Fitting a nanobody to a basic surface on a glutaredoxin domain

Lysine and arginine pose a double problem for a binder, because their charged tips need water or a polar partner while their long stems can pack like hydrocarbon. At this site on a bacterial glutaredoxin domain-containing protein, they lay among nonpolar side chains across a helix and nearby loops. The binder, a nanobody of 119 residues, had to accommodate both kinds of chemistry. All structures and outcomes described here came from computation rather than experiment.

The target sequence was: MEFLLFTYPNCPKCEELKKYLKETNFEGQECSLVLKESKIKIREFLKFIKRDDKGAVIIPTLILQEDGQAVAVLNNREELEDWLRSRA

The starting nanobody was: QVKLQESGGGLVQPGGSLRLSCASSVPLSSFIEMGWYRQAPGKQRELVAGIILLELLLYADSVKGRFTISRDDAKNTVFLQMNSLTTEDTAVYYCNAEPLSPRDEGDYWGQGTQVTVSS

Predicted complex (target, then binder):
């Protein structure tokens, strides 16, 4: 299982999810959206990205991949915990 | 050379509205991101709203629900609609554009437009 975690500065939910991911055996990377390469990378997932009722991207966005295919799009620690339990 | 020209700032009462415009000398598709930053006296410049790839909208938490970023591609212009303004929104607002092409060095910035929210 590999992850891409899209974040932005001053985001407590991002920090919470990062701490939880370190306790997993998942490999992956944080993609801060202040960086040009992260803005390019998120383009691959535009059709999967969740948005609020005002059209803004929900941060953080965690993309879980298996064999190069997105299998989950999660926005907080609770959703990741629920997703992991559903697979057990 | 890319030029960004801002307009629409001014003095407004609390609860009021303003609309900022930023006209680009080149098509907006030349940028990976365009957006608005603001800087109040004694504070660091902060992101207000942005558009990544002309599609992904980002807002600072302090402005969500009150501010709306939009664009008019035919006019090479990005807008910031600011509603329900408070005195804490008083700042110089800057238009910013990050180039898509790696041959360009750094971001482009407008000169800034003052927004003052006061009774």
């Amino acid at each position: 299982m590999e992850f891409l975690l899209f974040t932005y500065p001053n985001c407590p939910k991002c920090e919470e999810l990062k701490k939880y991911l370190k306790e997993t055996n998942f490999e992956g990377q944080e993609c801060s959206l202040v960086l040009k390469e992260s803005k390019i990378k998120i383009r691959e997932f535009l059709k999967f990205i969740k948005r609020d009722d005002k059209g803004a991207v929900i941060i953080p966005t965690l993309i879980l991949q298996e064999d190069g295919q997105a299998v989950a799009v999660l926005n907080n620690r609770e959703e990741l915990e629920d997703w992991l339990r559903s697979r057990a | 050379q890319v030029k960004l020209q801002e307009s629409g700032g001014g003095l407004v009462q609390p609860g009021g509205s303003l609309r900022l415009s930023c006209a680009s000398s080149v098509p907006l598709s030349s940028f990976i991101e365009m957006g608005w930053y603001r800087q109040a006296p004694g504070k660091q410049r902060e992101l207000v709203a942005g558009i990544i790839l002309l599609e992904l909208l980002l807002y600072a938490d302090s402005v969500k629900g009150r501010f709306t970023i939009s664009r008019d591609d035919a006019k090479n212009t990005v807008f910031l609609q600011m509603n329900s303004l408070t005195t804490e929104d008083t700042a110089v607002y800057y238009c910013n554009a990050e180039p898509l092409s790696p041959r360009d060095e750094g971001d482009y910035w407008g000169q800034g437009t003052q927004v003052t929210v006061s009774s």

Numbering runs sequentially along each chain and follows no antibody scheme. In the starting model, CDR2 lay across the target's helical residues I42, R43 and L46 and the loop around its V57, while CDR1 and CDR3 met the target's K36 and K39. Each mutant was made from the best design so far, the incumbent, and compared with it.

The first mutant carried I32V in CDR1, where isoleucine had packed against the target's K36, K39 and I40. Probably, the change left the binder with tighter predicted binding, and it was kept. Valine still touched the lysines but no longer reached I40. Elsewhere, binder K64 gained a salt bridge to target D52 and binder L58 met target V57, while binder I52 and L56 lost touch with target L33 and V57, respectively. The smaller side chain may have let the nanobody settle differently.

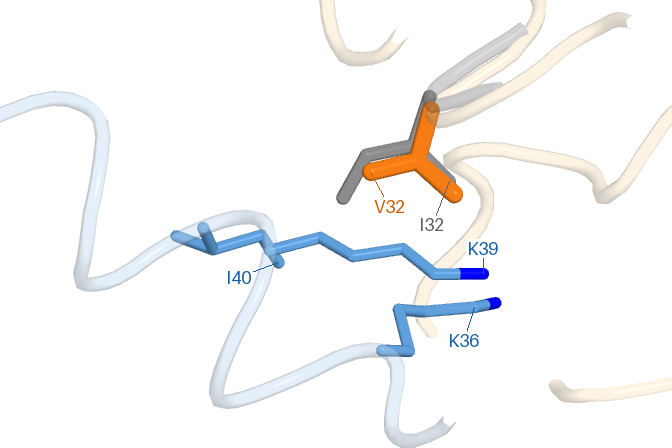
Binder change I32V beside target K36, K39 and I40, with the old side chain gray, the new one orange and target residues blue. Each close-up shows one of several predicted models, with close polar atoms joined by dashes; the text goes by what most predictions agree on, which may be fewer bonds.

L56E altered a CDR2 leucine that rested on the target's I42 and L46. With this change, the modelled complex seemed far more loosely bound, and the incumbent stayed. No reliable pose emerged. Glutamate would presumably have had to give up water to sit against these nonpolar side chains, with little in return.

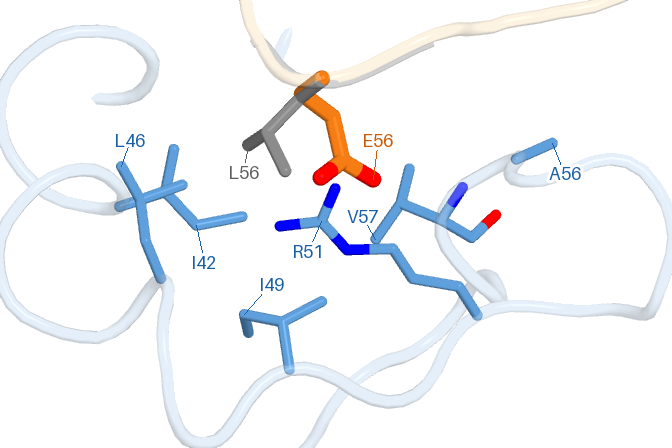
L56E laid onto the earlier design's pose, near target I42, L46, I49 and V57.

L53I rearranged the branching of a CDR2 side chain that packed against the target's R43. The change seemed to help predicted binding and was carried forward with I32V. Isoleucine kept R43 and also reached target L46, while binder I52 regained target L33. Branching nearer the backbone apparently suited this stretch of helix.

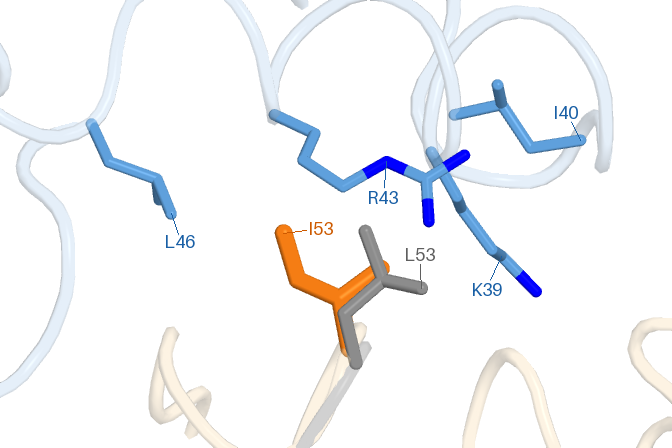
L53I with target K39, I40, R43 and L46.

L56I made the same exchange at the leucine lying on target I42 and L46. This mutant was predicted to bind much less strongly than the incumbent and was discarded. Isoleucine kept those partners and added target V57, and binder E55 and L57 gained contacts with target R51 and A56, respectively. However, binder K64 lost its salt bridge and binder L58 left target V57. Nonpolar character alone was evidently insufficient here, and the shape of leucine probably mattered.

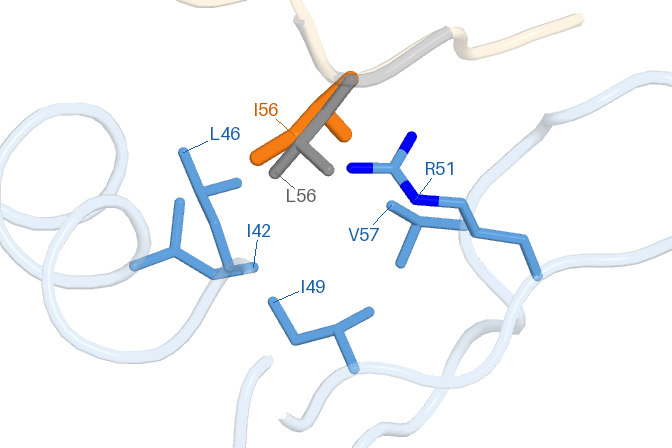
L56I among target I42, L46, I49, R51 and V57.

L57D replaced a CDR2 residue that packed on target G55 and shared a backbone-to-backbone hydrogen bond with target V57. Probably, it left the binder with far weaker predicted affinity, and leucine was retained. The mutant had no dependable pose. Aspartate has the same backbone groups, so the likely trouble was a short, charged side chain where the chains came close together.

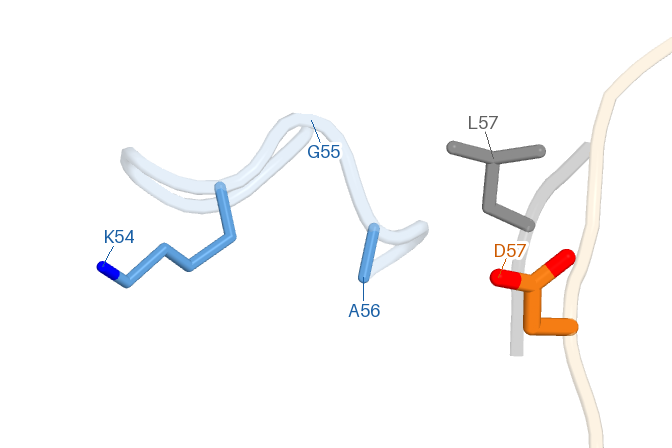
L57D beside target K54, G55 and A56.

I52V shortened a CDR2 side chain that touched the target's L33 and K39. With valine there, the computed complex seemed more loosely bound, so the change was dropped. Contact with K39 survived, but contact with L33 did not. The extra carbon of isoleucine probably helped to fill the space between them.

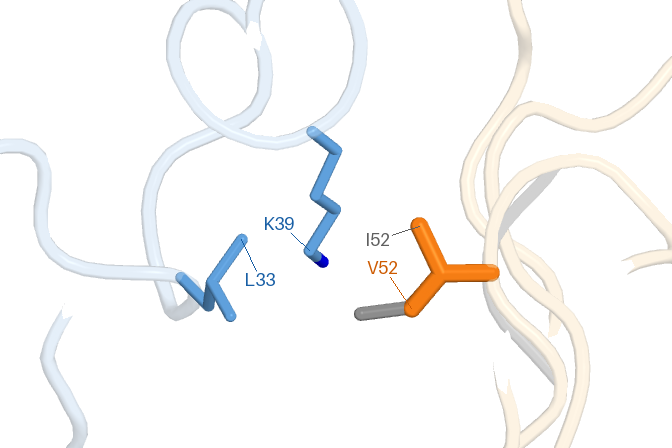
I52V with target L33 and K39.

I53P substituted proline for the isoleucine packed against target R43 and L46. The change seemed to hurt predicted binding severely and was not kept. The mutant could not be placed with confidence. Proline restricts the backbone and lacks an amide hydrogen, so it may have distorted CDR2 as well as removing packing.

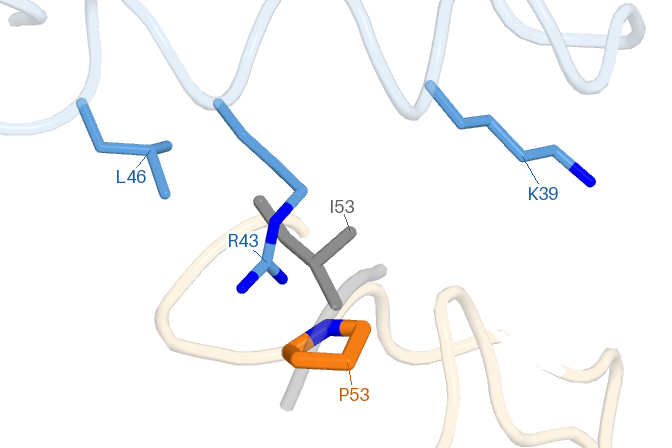
I53P near target K39, R43 and L46.

E98Y changed a CDR3 glutamate that packed on target K36 and formed a salt bridge with target K39. This mutant was expected to bind far less strongly than the incumbent, which stood. Tyrosine packed on K39 and target R43 and hydrogen-bonded to the latter, but the pose shifted. Binder L47, E55 and L58 lost their packing on target Y8, L46 and V57, respectively. A bulky neutral ring was apparently a poor substitute for the charge pair.

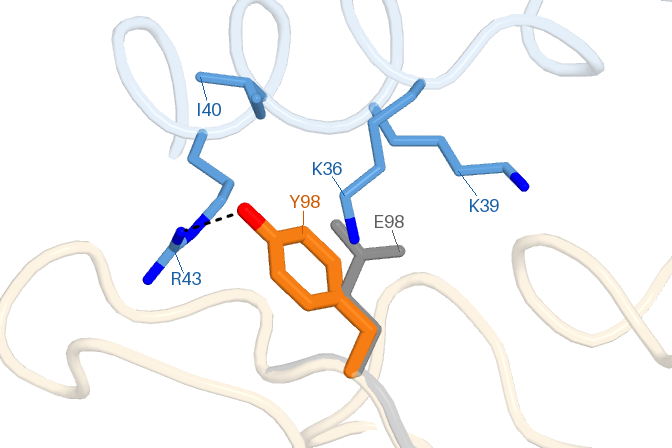
E98Y with the old binder laid onto the new pose, beside target K36, K39, I40 and R43.

The next mutant combined L58V in CDR2 with S101D in CDR3. The leucine had packed on target V57, and the serine had made a backbone hydrogen bond with target K36. Probably, the pair left the binder with tighter predicted binding, and both joined the incumbent. The new valine only grazed target Y8 and V57, and the aspartate scarcely met K36. Binder L56 now reached target I49, although binder I52 lost target L33. Better seating of L56 or added negative charge near a lysine might have contributed, but neither change could be credited alone.

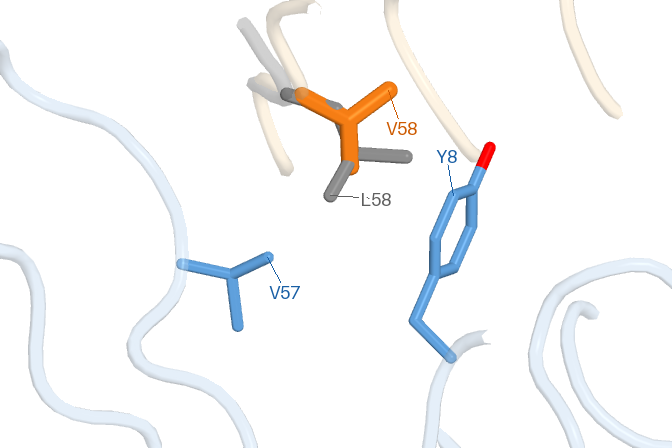
L58V beside target Y8 and V57.

V58I was then paired with E105L. The valine had brushed target Y8 and V57, while the CDR3 glutamate had no lasting target contact. With these changes, the modelled complex seemed about as tightly bound, and the incumbent remained. Isoleucine packed more fully on Y8 and V57, and the new leucine found no steady partner. Unless the effects cancelled, extra packing at position 58 was worth little.

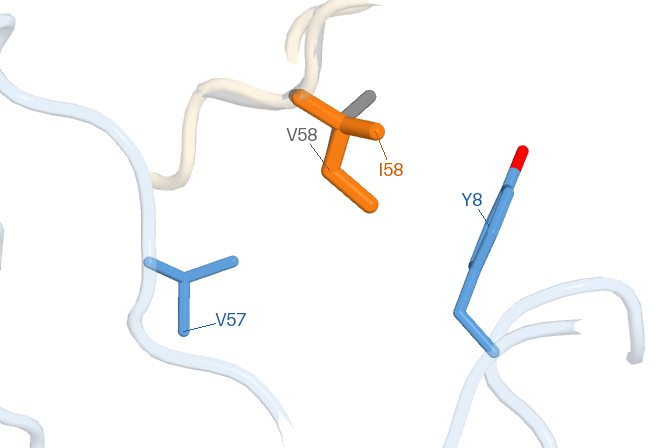
V58I with target Y8 and V57.

I53V trimmed the side chain resting on target R43 and L46. The change seemed to do essentially nothing to predicted binding and was not adopted. Valine kept both partners, which suggested that a side chain branched at its first carbon was sufficient, without isoleucine's extra length.

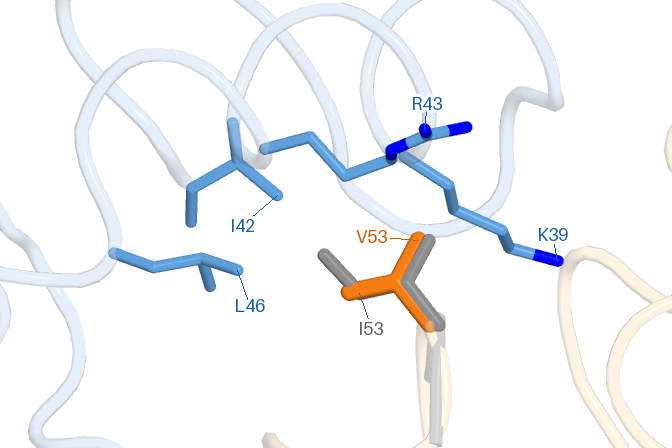
I53V near target K39, I42, R43 and L46.

L56F put an aromatic ring in place of the leucine that now touched target I42, L46 and I49. The mutant was predicted to bind much less strongly than the incumbent and was set aside. Phenylalanine kept those partners and added target R51 and V57, but the pose moved. Binder I53 left target L46, binder L100 left target I40, and the salt bridge from binder K64 disappeared. The ring probably made room for itself at the expense of the wider interface.

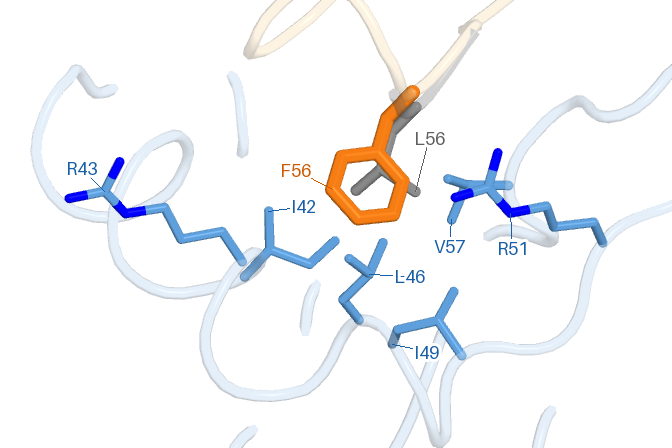
L56F among target I42, L46, I49, R51 and V57.

I53V appeared again, this time with R103S. The isoleucine had packed on target R43 and L46, whereas the CDR3 arginine had no persistent partner on the target. Probably, the pair left predicted binding just as tight, and the incumbent was unchanged. Valine here touched only R43, and serine made no steady contact. Since I53V alone had also been neutral, position 103 appeared to matter little.

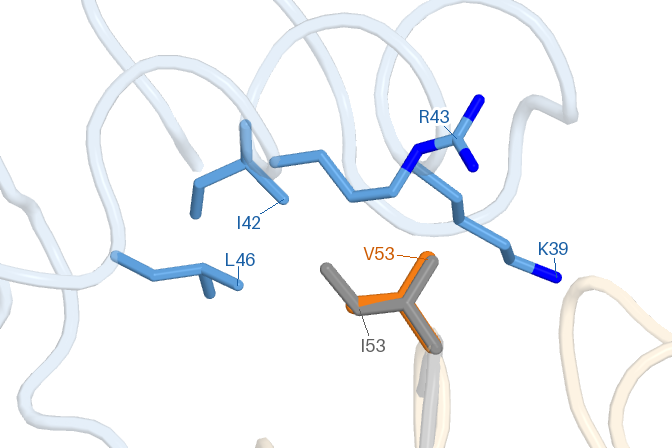
I53V, from the mutant also carrying R103S, beside target K39, I42, R43 and L46.

E33Y was combined with V58S. The CDR1 glutamate had packed on target K39 and formed a salt bridge with it, and the valine had lightly touched target Y8 and V57. With these changes, the computed complex seemed far more loosely bound, and neither was kept. Tyrosine still packed on K39 but could not pair with its charge, while serine packed on Y8 and hydrogen-bonded to it. Binder L56, E98 and L100 lost packing on target I49, K36 and I40, respectively. The missing salt bridge was a plausible cause, though the serine may have shared responsibility.

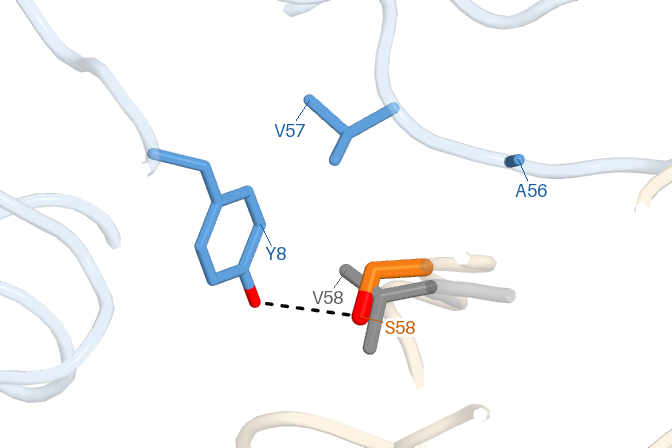
V58S with target Y8, A56 and V57.

L56W introduced tryptophan where leucine fitted against target I42, L46 and I49. The change seemed to hurt predicted binding greatly and was rejected. No trustworthy pose was found. As with phenylalanine, the ring was probably too bulky for this hollow.

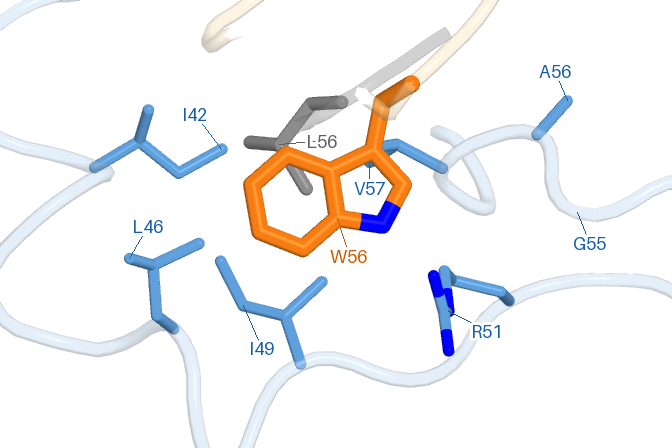
L56W among target I42, L46, I49, R51 and V57.

V32I and D101S together restored starting residues. The valine had packed on target K36 and K39, and the aspartate had just brushed K36. This mutant was expected to bind far less strongly than the incumbent, so valine and aspartate stayed. It yielded no convincing pose. The direction agreed with the earlier gain from I32V, but the contacts did not explain the size of the loss, and the effects could not be separated.

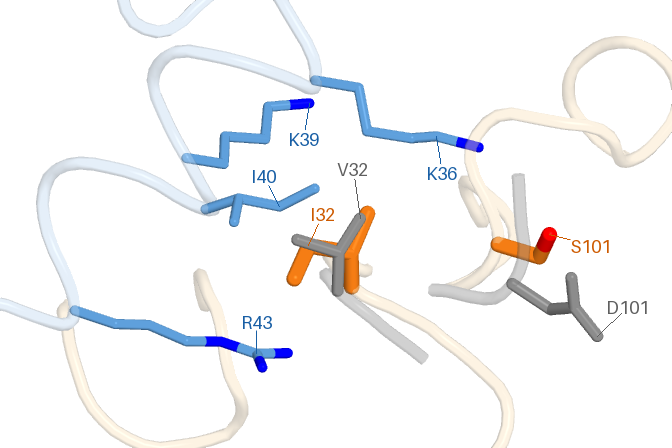
V32I and D101S near target K36, K39, I40 and R43.

E55R reversed the charge of a CDR2 residue that packed on target L46 and held target R51 through a salt bridge and a backbone hydrogen bond. Probably, it left the binder with much weaker predicted affinity, and glutamate was retained. The nanobody adopted a different pose, in which arginine packed on target Y8 and A56, paired with target D52 and hydrogen-bonded to the backbone of target V57. Repulsion from R51 likely disfavored the original arrangement.

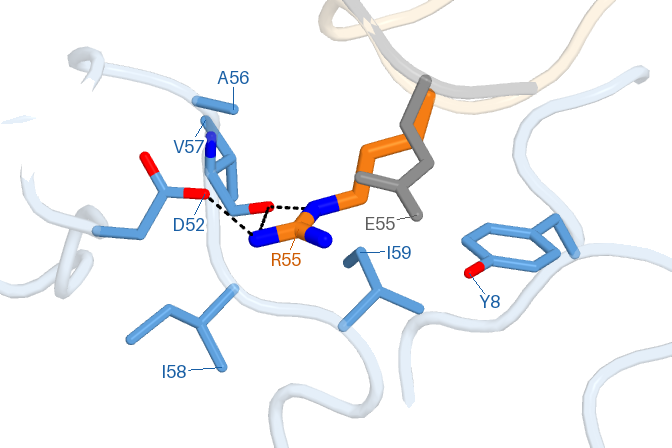
E55R with the old binder laid onto the new pose, near target Y8, D52, A56 and V57.

The best design overall carried I32V, L53I, L58V and S101D. It was predicted to bind far better than the start, although its modelled interface was only moderately confident.

Its sequence was: QVKLQESGGGLVQPGGSLRLSCASSVPLSSFVEMGWYRQAPGKQRELVAGIIILELLVYADSVKGRFTISRDDAKNTVFLQMNSLTTEDTAVYYCNAEPLDPRDEGDYWGQGTQVTVSS

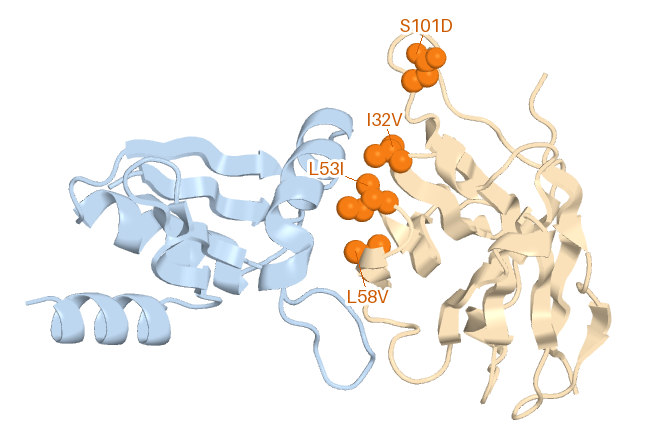
The whole final complex, with the target pale blue, the binder pale orange and side chains differing from the start as orange spheres.

For this target, the predictions favored closely fitted aliphatic side chains flanked by acidic ones. On the binder, position 56 called for leucine against target I42, L46 and I49, while position 53 accepted isoleucine or valine against target R43 and L46. Valine was preferred at 32, isoleucine at 52 and leucine at 57, whose backbone paired with target V57. Binder E55 complemented target R51, and binder E98 and E33 complemented target K39, though E33 was never changed alone. Valine at 58 and aspartate at 101 were favored as a pair, while positions 103 and 105 appeared tolerant.

The predictions argued against acidic residues at binder positions 56 and 57, isoleucine or aromatic rings at 56, proline at 53, and giving up the glutamates that faced the target's basic residues. Added contacts at one position were no advantage when the rest of the interface loosened to accommodate them.